Nanobody design against purine nucleoside phosphorylase from Clostridiaceae

Target sequence: MKIKKLKEREFISKVDDNINIYFSTALNNINYKKDTIDGKENIKKLNELFNLQKIYYLNQTHSDIVIDATCEEFYGDKDGDSIITKNKNLAIGVFTADCVPVIIYDKEKLVVAAVHSGWKGTFNEIVKKTCFIMKDKYNCESLNIIIGPHIKSCCYEVSDELQQKFIEKFGEDVCNNRMLNLENCIKNELEKISFIKCIESVNVCTYCNSDLEMHSYRKLKEKAGRLFSFIFIK

Starting nanobody, numbered sequentially rather than by an antibody scheme: QVQLQESGGGLVQPGGSLRLSCAASGFTFSGYTMSWVRQAPGEGREWVSSIPGSTGRTYYADSVKGRFTIARDNVKNTLYLLMDSLKSDDTAVYYCARPGDDPGDDSWGQGTQVTVSS

Structure prediction before any mutation:
Amino acid sequence: MKIKKLKEREFISKVDDNINIYFSTALNNINYKKDTIDGKENIKKLNELFNLQKIYYLNQTHSDIVIDATCEEFYGDKDGDSIITKNKNLAIGVFTADCVPVIIYDKEKLVVAAVHSGWKGTFNEIVKKTCFIMKDKYNCESLNIIIGPHIKSCCYEVSDELQQKFIEKFGEDVCNNRMLNLENCIKNELEKISFIKCIESVNVCTYCNSDLEMHSYRKLKEKAGRLFSFIFIK
Amino acid sequence: QVQLQESGGGLVQPGGSLRLSCAASGFTFSGYTMSWVRQAPGEGREWVSSIPGSTGRTYYADSVKGRFTIARDNVKNTLYLLMDSLKSDDTAVYYCARPGDDPGDDSWGQGTQVTVSS
């Protein structure tokens, strides 16, 4: 993973052959909140910066709903929290400000996914669900998974009730003293799956990280901006 | 059963100081992060500051950094906001909040009015 700067924008990036992966930062207070004028302009700018035909994204509802965008040309405001495509030269992405963005791809089959996983999506195993859809529908046999910037267990305080629910389902290593580790929940559910080749994390906390500027809903509530995490096939 | 009761607001001149208090009951205060949030007339709520239950670490909105100090007394179950160098833009109702697990699950107090008027 590298830091890439394009004009006044900054991304954590990886290029793996024709697979292109980007996690935005909040450098220069750049914001991708889709319901704002600035956010819409910043999303549109990504088309120009990366020579994309289209950027697809969802109306995220913290669900476990997975949308396959392969057959649609103007997909954008459908409800869901995971999106899959085989289409080249268009991007799929998810918006976050503390929730876990997860990028999934198969290099041989050229199938990509972007997943928004907050505590509800994580509890309902949306990442695992997405992986199995890619396996079953597209015969993906070698998935690579990248976990992007999110609120990490150093900062993600939850209720006693939520801690108990997560420990019961995922084990004791996912929550300590009401500090929830969503990344460990995701890793634990995926480690047993034979067609997952690699799980990697950018290891950046959106709340307390001092090296890269981030947007955090836990910090700013309704005033928080959004990060955008996206993937495309060239 | 979560109860939060703010006090200490009032009328103050620009450049003045106020100390807000929030009495908490119905939960283990020392175990929770607490926040101050404010709402100016005709505007949405604005996060001001937060303090975790277990550490001395404090967090502030850019608009109040260097002027406001958040503090807590875990023996008295009381949250404080010390406001210095007050400006007319600080005029708002100030709420004590315990953040919830989801948006909209925050517990709120009744609020206390702060008015900064020349």

All structures here, and the binding outcomes drawn from them, were computed rather than measured.

1. Tyr59Phe + Asp102Pro was disfavored by the calculation relative to the starting design, which served as the template. The binder's Tyr59, in CDR2, had rested against target Tyr207. Its Asp102, in CDR3, had touched and hydrogen-bonded to target Trp119 and formed a salt bridge with Lys120. Proline cannot supply those polar contacts, but the mutant could not be placed reliably, and neither swap was tested alone.

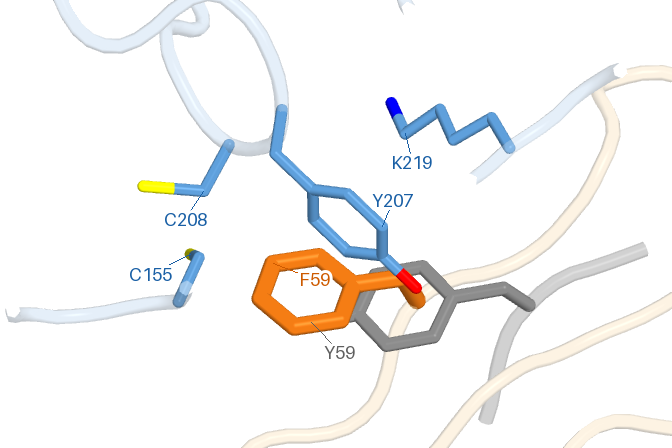
Tyr59Phe near target Tyr207 and Cys208, with the old side chain gray, the new one orange and target residues blue. Throughout, dashed lines are the polar contacts of just the one model drawn; a bond that most other predictions lack is treated as absent in the text.

2. The calculation also disfavored Tyr59His + Asp102Ile. Histidine offered target Tyr207 a smaller, more polar ring, while isoleucine had no charge to pair with target Lys120. With the binding geometry uncertain, either swap could have been responsible.

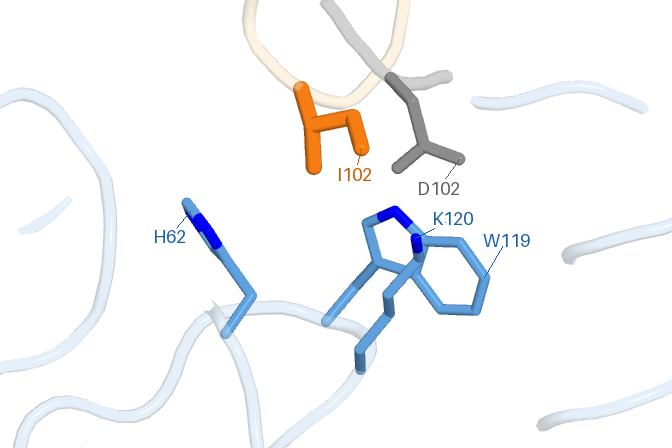
Asp102Ile beside target His62, Trp119 and Lys120.

3. Asp102Lys alone was disfavored. It put a positive charge where the binder's carboxylate had met target Trp119 and Lys120, and no dependable complex emerged. Loss of that carboxylate was a plausible cost shared with proline and isoleucine, perhaps compounded here by repulsion.

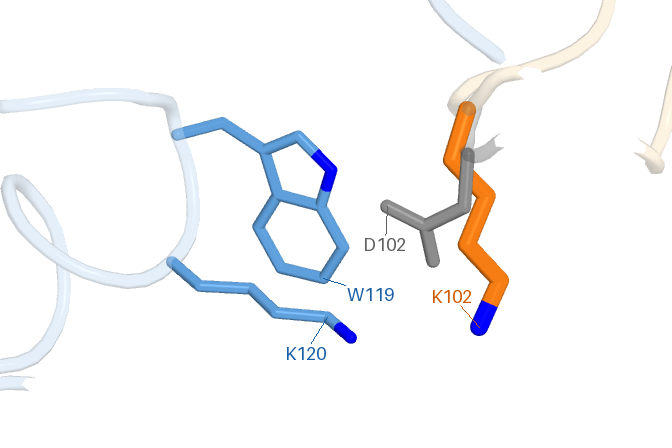
Asp102Lys with target Trp119 and Lys120.

4. Gly31Trp, in CDR1, was disfavored by the calculation. The glycine had hydrogen-bonded through its backbone to target Arg178. Adding a side chain may have crowded this approach or altered the loop's shape, although the mutant's position was too uncertain to tell.

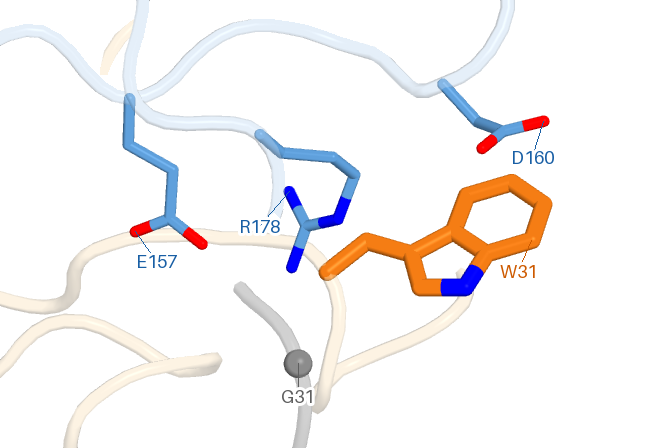
Gly31Trp near target Glu157, Asp160 and Arg178.

5. The CDR3 pair Asp101Ser + Asp106Asn came out disfavored. Binder Asp101 had hydrogen-bonded to the side chain and backbone of target Ser159 and leaned on Leu162, while binder Asp106 had formed a salt bridge with target Lys221. Serine's shorter reach or the loss of negative charge could have mattered, but there was no trustworthy structure to distinguish them.

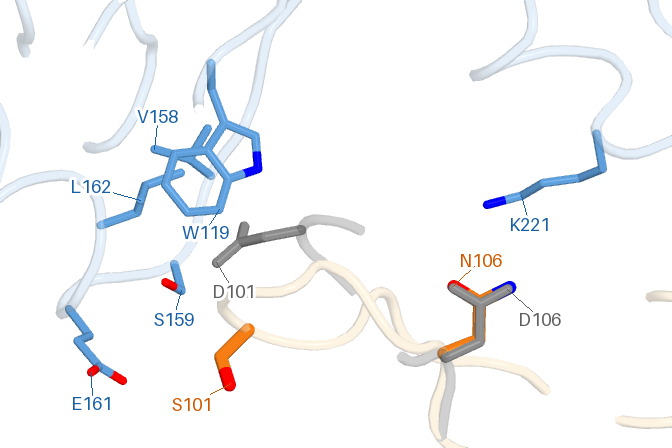
Asp101Ser + Asp106Asn overlaid on the template's pose, near target Ser159, Leu162 and Lys221.

6. Pro99Gln + Asp102Leu was disfavored as well. The binder's Pro99, in CDR3, had only grazed target Lys221. Leucine again removed the carboxylate facing target Trp119 and Lys120, so this mutant, which found no convincing placement, said little about position 99 itself.

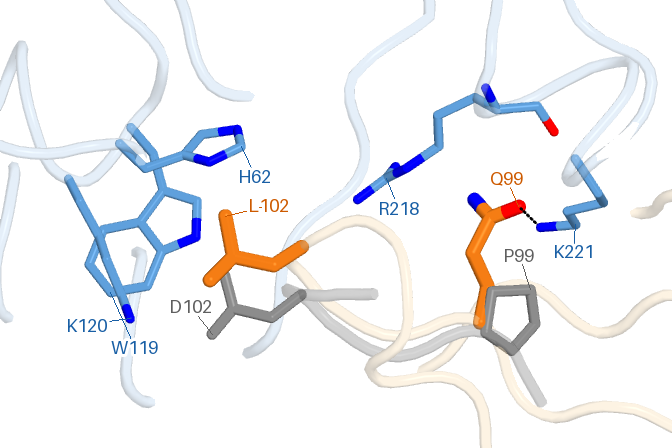
Pro99Gln + Asp102Leu with target Trp119, Lys120, Arg218 and Lys221.

7. The calculation disfavored Tyr32Arg + Asp102Phe. In CDR1, Tyr32 had lain against target Arg178, where another arginine risked repulsion. Phenylalanine could in principle stack with target Trp119 but could not replace the aspartate's polar bonds. The model was too doubtful to check either idea.

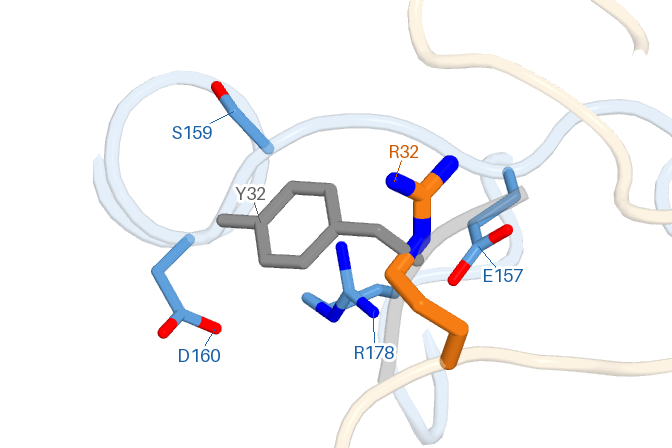
Tyr32Arg near target Glu157, Asp160 and Arg178.

8. Gly31Asp was disfavored, leaving the starting design as the template. An acid might have been expected to suit target Arg178, yet no well-defined binding mode resulted. Since tryptophan had also lost ground, glycine's small size or backbone freedom probably mattered here.

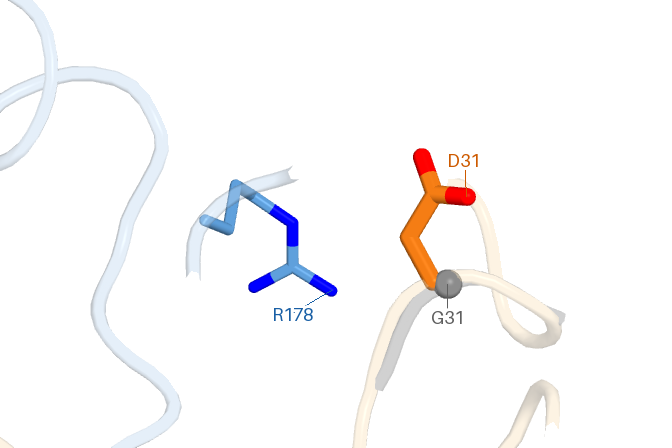
Gly31Asp superimposed on the template's pose beside target Arg178.

9. Pro99Val was strongly favored by the calculation and became the template. Where proline had brushed target Lys221, valine nestled against target Arg218. Elsewhere, binder Ser30 gained a backbone hydrogen bond to target Arg178, binder Ser50 a hydrogen bond to target Tyr207, and binder Pro52 a contact with target Glu157. The binder gave up Tyr32's contact with target Arg178 and Glu46's packing and salt bridge with target Lys223. Such widespread changes suggested that removing proline's backbone constraint let the nanobody settle differently.

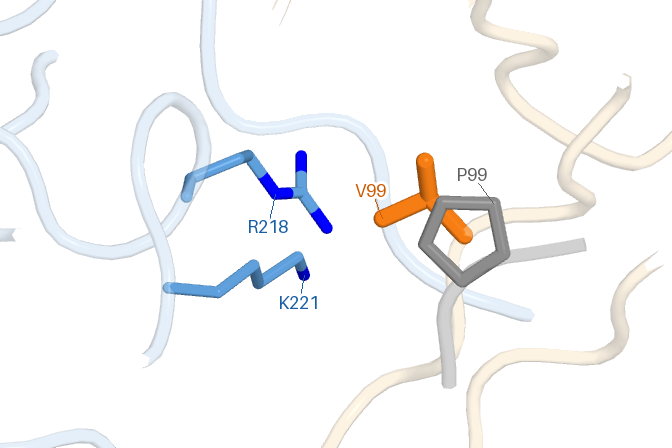
Pro99Val beside target Arg218 and Lys221.

10. Against this new template, Ser50Ala + Ser54Trp was strongly disfavored. Both CDR2 swaps removed hydrogen-bonding hydroxyls. Ser50 had bonded to target Tyr207, and Ser54 had engaged target Glu157 and Asn177 through its backbone and side chain. Tryptophan was perhaps too bulky for that polar network, but the mutant's placement was unreliable and the two effects could not be separated.

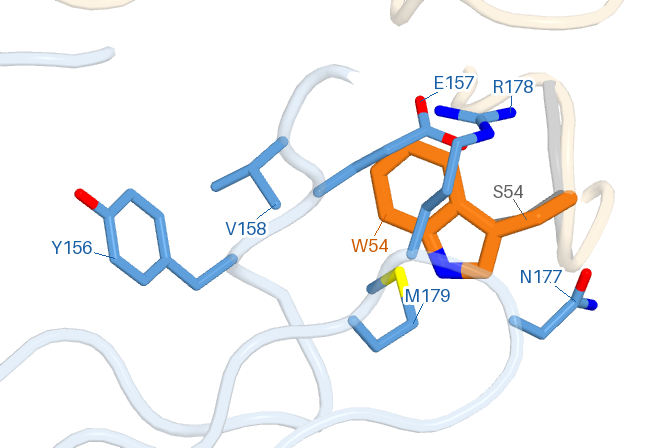
Ser54Trp laid onto the template's pose, near target Glu157, Asn177 and Met179.

11. Ser50Gly on its own was heavily disfavored too. The hydrogen bond to target Tyr207 gave way to a glancing contact. This pointed to the serine hydroxyl as valuable, although glycine's extra flexibility may also have contributed.

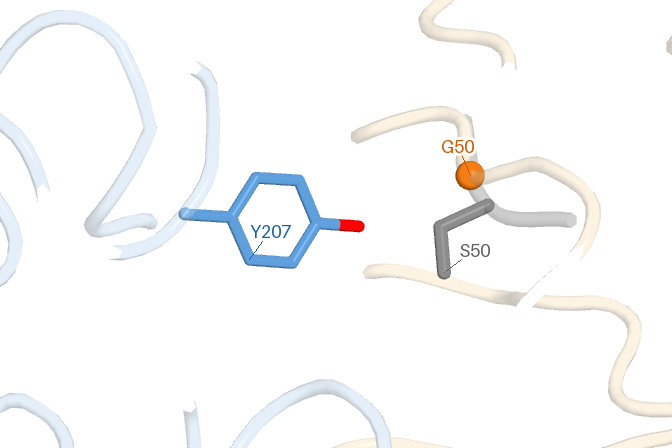
Ser50Gly next to target Tyr207.

12. The calculation favored Val99Asp + Asp106Phe, and both swaps entered the template. Binder Asp99 kept the packing against target Arg218 and added salt bridges to it and to Lys221. Binder Phe106 surrendered the old salt bridge to Lys221 but lay against both that lysine and target Tyr217. In the binder's framework, Arg45 gained packing and a hydrogen bond to the backbone at target Leu220, plus a salt bridge with Glu222. The swaps may have been complementary, with position 99 taking over charge pairing while position 106 supplied an aromatic surface.

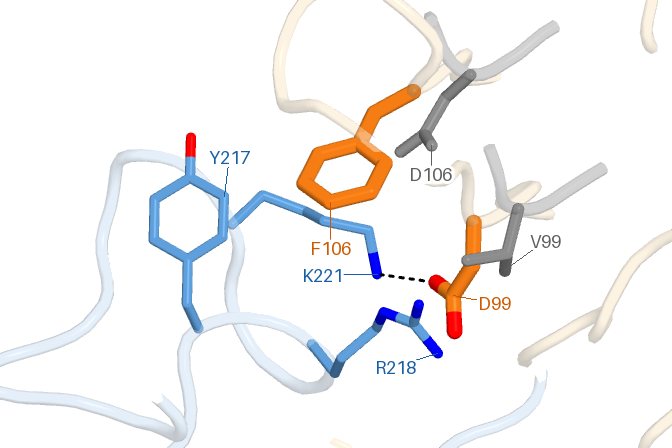
Val99Asp + Asp106Phe with target Tyr217, Arg218 and Lys221.

13. Gly31Ser + Thr55Gly was disfavored by a wide margin. Binder Gly31 had made its backbone bond to target Arg178, and Thr55, in CDR2, had touched target Met179. No credible arrangement was predicted for the mutant. The result fitted a need for glycine at position 31, but losing the threonine side chain could equally have explained it.

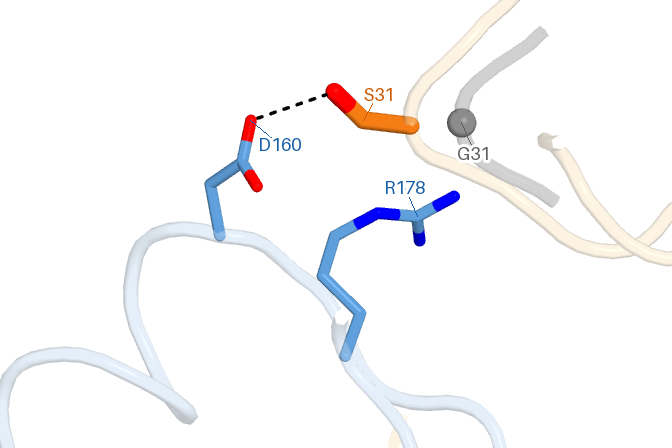
Gly31Ser near target Asp160 and Arg178.

14. The calculation strongly disfavored Gly100Gln, in CDR3. The backbone hydrogen bond to target Arg218 survived, and binder Asp101 even gained a contact with target Val158. However, binder Arg45 lost its hydrogen bond to target Leu220 and its packing against Leu220 and Lys223. The local contacts did not explain the outcome; the added side chain may have shifted how the framework met the target.

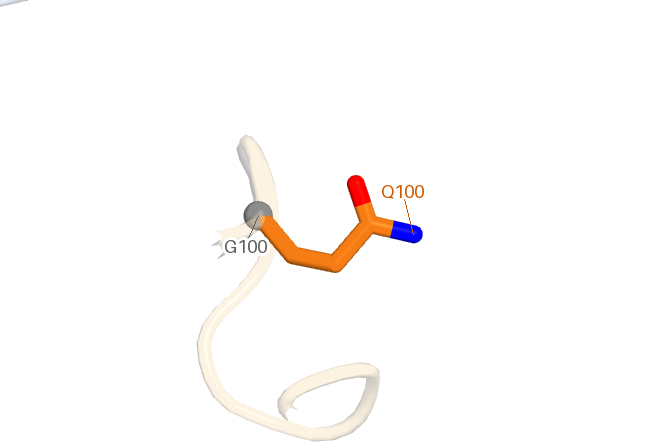
Gly100Gln, with no target residue near enough to be drawn.

15. Phe29Val + Tyr59Leu was favored by the calculation, and both swaps were kept. Position 29, in CDR1, had no consistent target contact before or after. In the template, binder Tyr59 had hydrogen-bonded to the backbone of target Cys154 and touched Cys155, Tyr207 and Cys208. Leucine retained only the Tyr207 and Cys208 contacts, while binder Arg57 took up the bond to Cys154, and binder Pro52 lost its contact with target Glu157. A smaller hydrophobic residue apparently sufficed at position 59, but an indirect benefit from Val29 could not be excluded.

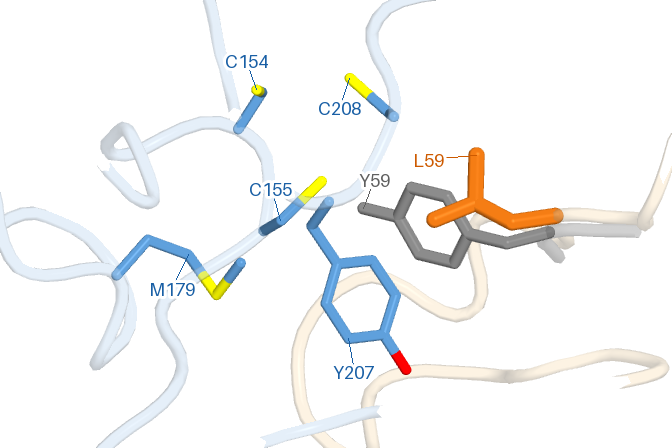
Tyr59Leu among target Cys154, Cys155, Tyr207 and Cys208.

The best design overall carried Phe29Val + Tyr59Leu + Pro99Asp + Asp106Phe. It was strongly favored over the start, and its interface was predicted with confidence.

Final sequence: QVQLQESGGGLVQPGGSLRLSCAASGFTVSGYTMSWVRQAPGEGREWVSSIPGSTGRTLYADSVKGRFTIARDNVKNTLYLLMDSLKSDDTAVYYCARDGDDPGDFSWGQGTQVTVSS

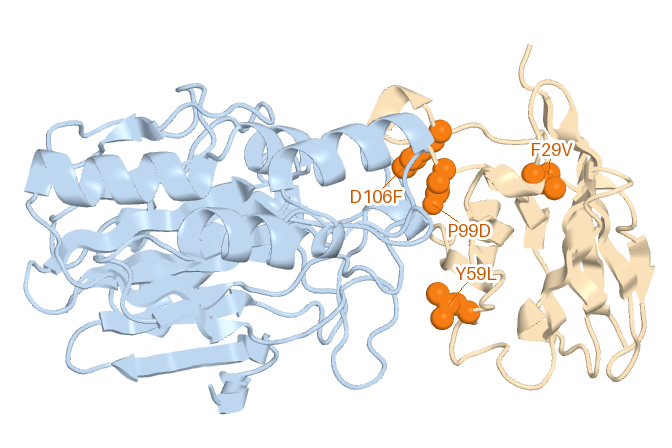
The whole final complex, with the target pale blue, the binder pale orange and side chains that differ from the start as orange spheres.

For this target, the predictions favored an acidic CDR3 supported by nonpolar packing. Binder Asp99 paired with the target's helical Arg218 and neighboring Lys221, Asp102 with target Trp119 and Lys120, and Asp101 with target Ser159. Binder Pro103 and aromatic Phe106 covered target Tyr217, while framework Arg45, Trp47 and Trp108 met the target stretch from Lys219 to Lys223.

In CDR2, the favored design had small hydroxyl side chains at positions 50 and 54, facing target Tyr207 and the Glu157 and Asn177 pair respectively, with a hydrophobic residue at 59. Glycine was preferred at binder positions 31 and 100, whose backbones bonded to target arginines. The predictions argued against adding side chains at those glycines, removing the Ser50 hydroxyl, replacing the acid at 102 or retaining proline at 99.